# Design review: a minibinder against a Ski2/MTR4 C-terminal domain protein

The target is an ATP-dependent RNA helicase Ski2/MTR4 C-terminal domain-containing protein from Actinomycetota, and the sequence used may be a single domain of it.

Target sequence: MARTFHESDLLVAECLDRGLLDDLDPAAMAGLASVFVYEHRSSEPPPAPWFPSAEVRKKWRRIESVSRELLQTEQSASLNQHRPPDPTYIAIAHAWAAGEGFAEVVEAEELSGGDFVRTMKQLIDLLRQITTMAPSAQTRSSAEAAAKLLMRGVVAASSSVPGVAP

The site has three parts. A loop from Pro47 to Ser53 presents exposed backbone and the aromatic rings of Trp50 and Phe51. The helix after it carries Ala54 and the positively charged Arg57 and Arg61. An acidic stretch, Glu107 to Glu110, runs from the end of another helix into a loop.

The starting design is an 80-residue minibinder: MSLRIERVGEKVRFRIVFDGRLYIVTLPANPRNLNRARRILREYRAGTLTAYRDDDGNVVLQDRRSGRVYVFPASMVRVQ

Binder strand 6 pairs with the target loop through the backbones of Val69 and Val71. Binder Asp54 and Asp56 face the target arginines, while binder helix 1 reaches the acidic stretch and the start of the loop.

Every structure and effect described here is a prediction, and none rests on a binding measurement. Each variant is built on and compared with the best design so far, called the reference, and all swaps are in the binder.

1. Asp54Tyr ranks far worse than the starting design. Asp54, on strand 4, forms salt bridges with target Arg57 and Arg61, and with tyrosine there the binder cannot be placed reliably on the target. That leaves no new contacts to read, but a bulky, neutral ring is plausibly a poor substitute for a small carboxylate beside arginines.

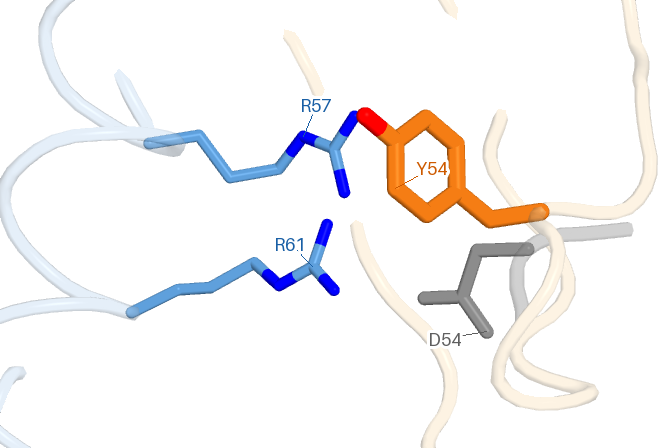
Asp54Tyr beside target Arg57 and Arg61, with the old side chain in gray, the new one in orange and target residues in blue. Here and below, any dashes link polar atoms that lie close in one sampled model; the discussion ignores those that don't recur across predictions.

2. Asp54Ser is predicted to bind much more weakly. Serine only grazes target Arg57, and the salt bridges are gone. Since a small side chain also fares badly, bulk alone cannot explain the losses at this position, and the missing negative charge is the likely common cause. The starting design remains the reference.

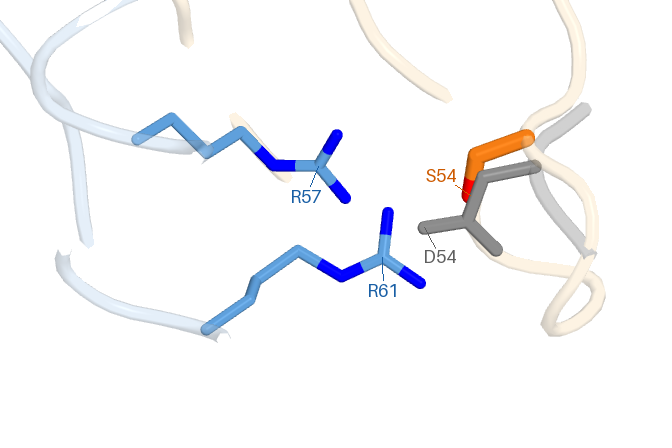
Asp54Ser with target Arg57 and Arg61.

3. Pro31Arg is predicted to improve binding and becomes the reference. The proline, in helix 1, simply rests against target Glu110. Arginine lies against Ala108 and Glu110 and donates a hydrogen bond to the backbone of Glu107, while its own backbone hydrogen-bonds to Glu110. The gain could come from a positive charge beside the acidic stretch, or from the backbone NH that proline lacks.

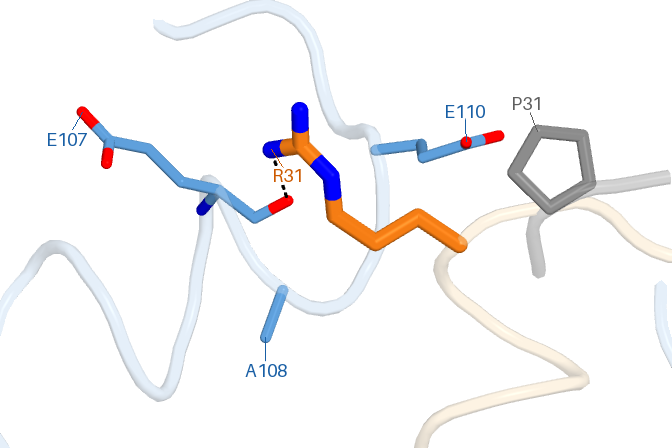
Pro31Arg with target Glu107, Ala108 and Glu110.

4. Arg31Met leaves predicted binding about the same. Methionine gives up the hydrogen bond to target Glu107 and the contact with Ala108, but keeps the packing and the backbone hydrogen bond with Glu110. This suggests that the previous gain owes more to replacing proline than to arginine's charge. Arg31 stays in the reference.

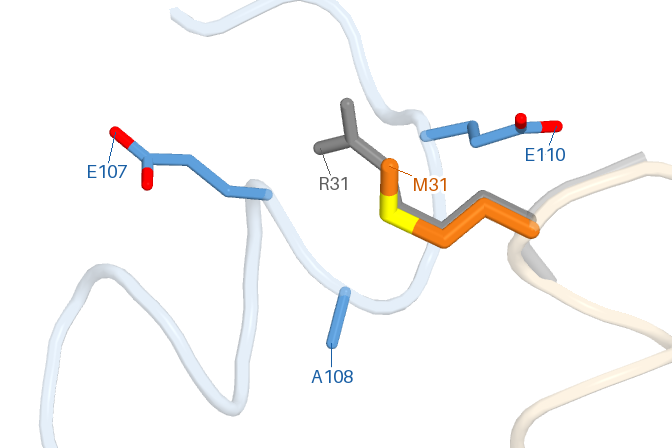
Arg31Met with target Glu107, Ala108 and Glu110.

5. Val71Arg is predicted to impair binding severely. Val71, on strand 6, makes a backbone-to-backbone hydrogen bond with target Pro49 and nestles against Phe51 and Arg57. The variant yields no trustworthy model of the complex. A long, positive side chain probably fits poorly in this compact space and may also be repelled by the target arginines.

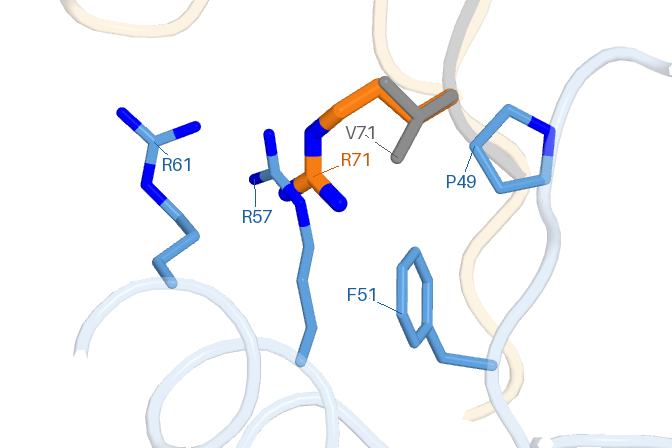
Val71Arg laid onto the earlier design's pose, with target Pro49, Phe51, Arg57 and Arg61.

6. Arg36Met/Gln62His ranks about level with the reference and is not carried forward. In helix 1, Arg36 hydrogen-bonds to the backbone of target Ala48, leans on Trp50 and forms a salt bridge with Glu109, whereas methionine makes no lasting contact. On strand 5, Gln62 brushes target Ala54, and histidine has no steady partner. Binder Arg32 also loses its hydrogen bond to the Glu109 backbone. The contacts do not explain the even result: either they are worth less than they appear, or His62 offsets their loss.

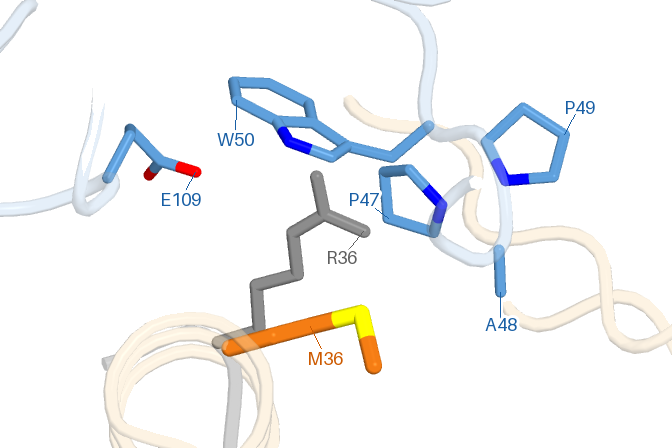
Arg36Met with target Pro47, Ala48, Pro49, Trp50 and Glu109.

7. With Val71Ile, predicted binding is weaker. Isoleucine keeps the backbone hydrogen bond with target Pro49 and the contacts with Phe51 and Arg57, and adds packing against Pro49. Elsewhere, binder Arg31 loses its hydrogen bond to target Glu107, although variant 4 gives that up at no evident cost. One reading is that valine already fills the space, so even an extra methyl group nudges the binder out of position.

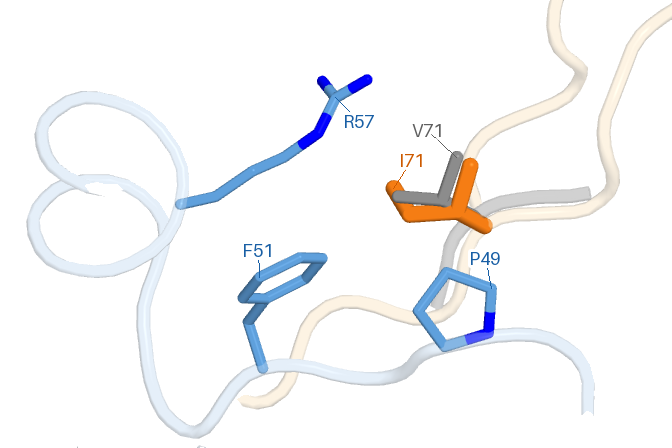
Val71Ile with target Pro49, Phe51 and Arg57.

8. Asp54Glu/Met76Val ranks worse. Glutamate preserves the salt bridges with target Arg57 and Arg61, while valine, in a binder loop, loses the contact that Met76 makes with target Ala48. The longer, more flexible acid may hold the arginines less favorably, or the lost packing may matter. This variant cannot separate the two.

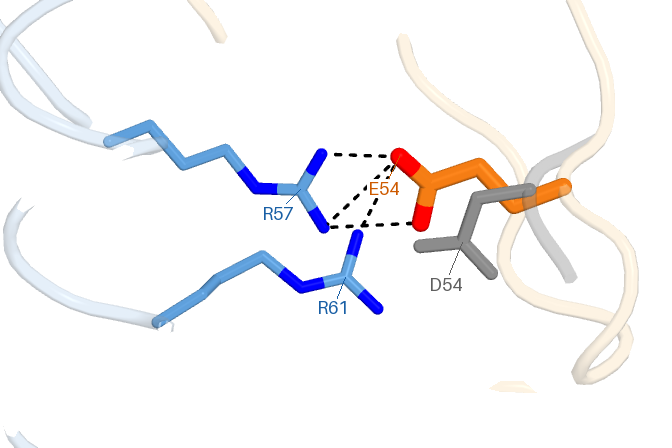
Asp54Glu with target Arg57 and Arg61.

9. Leu34Arg/Gln62His is predicted to bind more tightly, and both swaps join Arg31 in the reference. Position 34, in helix 1, has no stable contact with the target as either leucine or arginine, and His62 drops the faint contact of Gln62 with target Ala54. Direct contacts therefore do not account for the gain. Neither swap is tested alone, so the credit belongs to the pair.

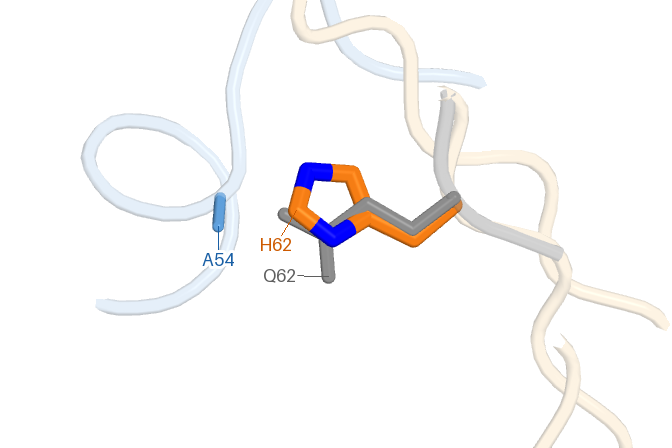
Gln62His with target Ala54.

10. Arg32Tyr/Asp54Asn ranks far worse. In the reference, Arg32 of helix 1 lies against target Pro47 and Glu109 and hydrogen-bonds to the Glu109 backbone, while Asp54 pairs with the target arginines. The variant has no dependable binding pose. Asparagine is close to aspartate in shape but uncharged, so the result fits the charge argument from variant 2, though the tyrosine may contribute too.

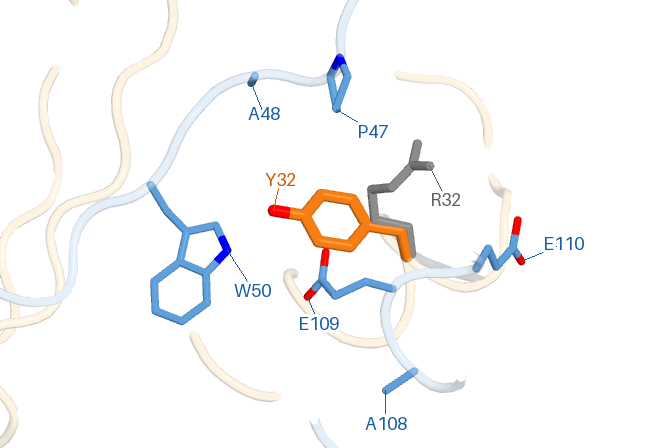
Arg32Tyr laid onto the earlier design's pose, with target Pro47, Ala48, Trp50, Ala108, Glu109 and Glu110.

11. Asn35Tyr/Asp54Gln makes predicted binding much weaker. In helix 1, tyrosine replaces the hydrogen bond from Asn35 to the backbone of target Ala108 with simple packing against that residue. Glutamine hydrogen-bonds to target Arg57 but cannot form salt bridges. Both swaps trade away a polar interaction, so either could be responsible, and a new contact between binder Arg31 and target Glu107 does not make up the difference.

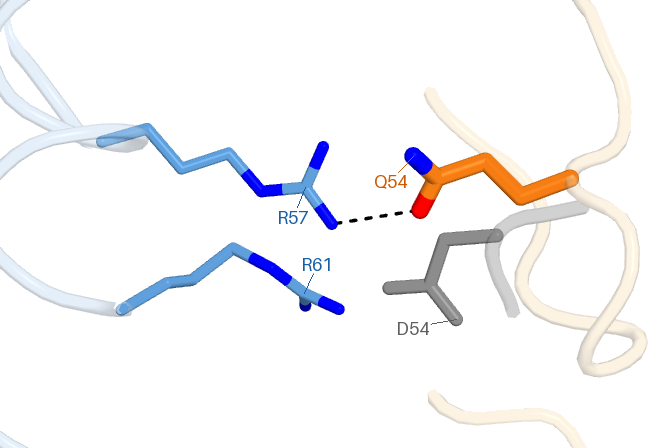
Asp54Gln with target Arg57 and Arg61.

12. Gly67Ile is predicted to bind more weakly. Gly67, on strand 6, skims target Phe51, Pro52, Ser53 and Ala54, whereas isoleucine sits against Ser53. Glycine may allow a close approach to the target loop, or a backbone shape, that a branched side chain hinders.

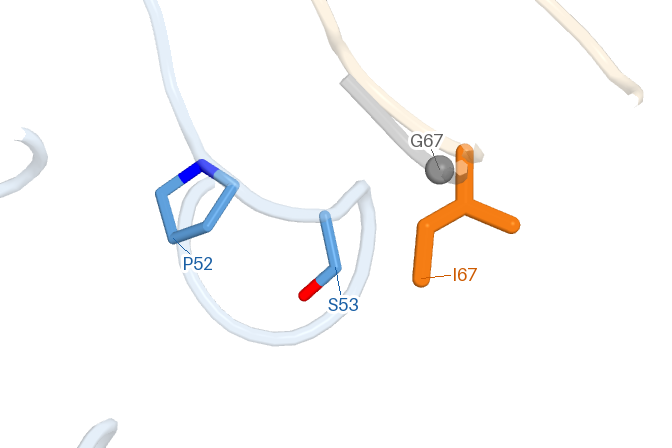
Gly67Ile with target Pro52 and Ser53.

13. Asn35Pro/Val69Met is predicted to impair binding greatly. Proline touches target Glu109 but loses the hydrogen bond to Ala108, and the backbone of binder Arg31 no longer bonds to target Glu110. On strand 6, methionine keeps the backbone pairing with target Phe51, while its packing shifts from Ser53 and Ala54 to Ala54 and Arg57. Distortion of helix 1 by proline is a plausible cause, but a cost from the longer methionine cannot be excluded.

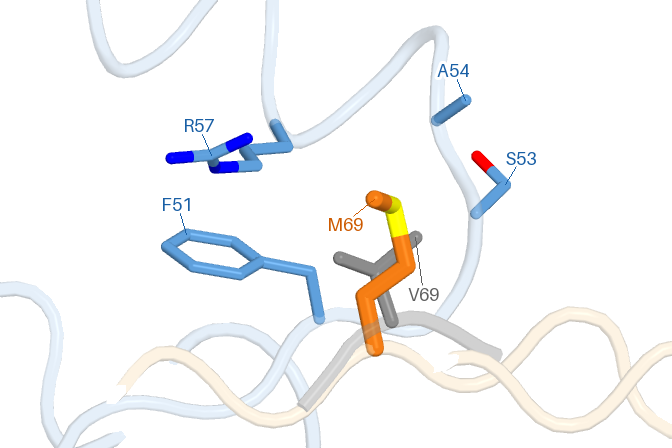
Val69Met with target Phe51, Ser53, Ala54 and Arg57.

14. Asn30Glu ranks about the same, and the reference keeps asparagine. Asn30, in the loop before helix 1, is only in glancing contact with target Glu110. Glutamate puts a like charge near that residue, and binder Arg32 loses its hydrogen bond to the Glu109 backbone. A flexible side chain at the edge of the interface may be able to ease the repulsion.

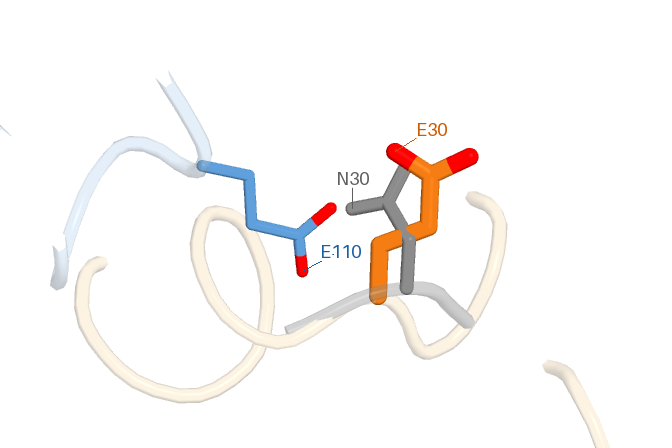
Asn30Glu with target Glu110.

15. For Gly67Tyr, predicted binding is far weaker. Like glycine, tyrosine only brushes the target from Phe51 to Ala54. The losses appear in helix 1, where Arg31 gives up its backbone hydrogen bond to target Glu110 and Arg32 its hydrogen bond and packing with Glu109. Together with variant 12, this suggests that position 67 has little room, and that a large ring there shifts how the whole binder sits.

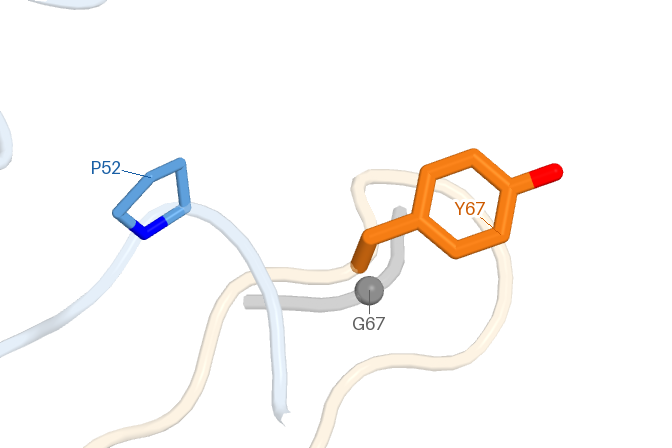
Gly67Tyr with target Pro52.

16. Phe14Tyr ranks better and becomes the reference. Position 14, on strand 2, makes no persistent contact with the target before or after the swap, so the interface offers no explanation. The added hydroxyl might help the binder's own fold, but that is conjecture.

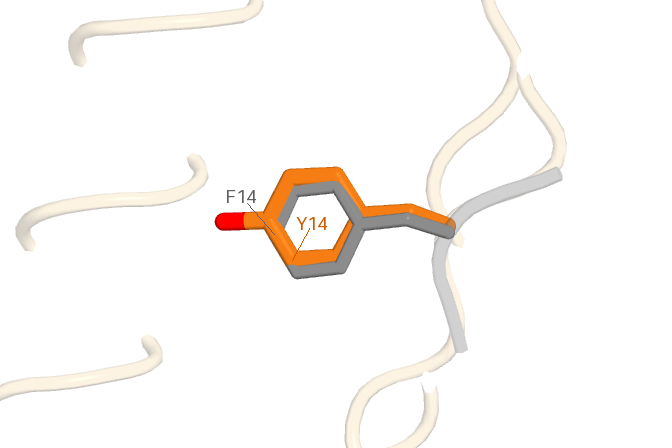
Phe14Tyr, with no target residue close enough to be drawn.

The best design overall is variant 16, which carries Phe14Tyr/Pro31Arg/Leu34Arg/Gln62His. It ranks far better than the starting design, and its interface is predicted with confidence.

Final sequence: MSLRIERVGEKVRYRIVFDGRLYIVTLPANRRNRNRARRILREYRAGTLTAYRDDDGNVVLHDRRSGRVYVFPASMVRVQ

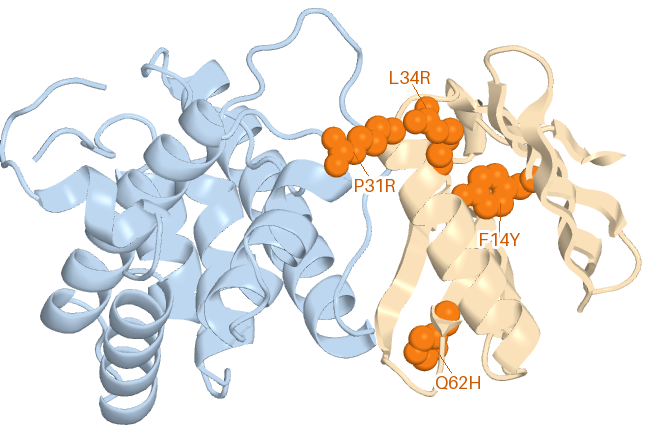
The whole final complex, with the target in pale blue, the binder in pale orange and the side chains that differ from the start as orange spheres.

The predictions most clearly favor a negative charge opposite target Arg57 and Arg61. Aspartate is the best-supported choice at binder position 54: every variant with a neutral residue there ranks far worse, and glutamate, tried only alongside another swap, also ranks worse. Binder Asp56 adds a salt bridge to Arg61 but is untested.

Along the target loop, they favor a close-fitting strand 6, with binder Val69 and Val71 pairing with the backbones of target Phe51 and Pro49. Keep glycine at 67 and valine at 71, and avoid extra bulk at either. Binder Arg36, Arg39, Arg68 and Tyr70 surround target Trp50, and Met76 covers Ala48, though no variant isolates their value.

At the acidic stretch, the predictions favor an undisturbed helix 1. Position 31 appears to need a backbone able to hydrogen-bond to target Glu110, with arginine and methionine serving about equally. Asn35 is the safest choice opposite target Ala108, and proline is best avoided at both positions. Away from the direct contacts, Tyr14 and the Arg34/His62 pair are worth retaining for their predicted gains, even though the reasons remain unclear.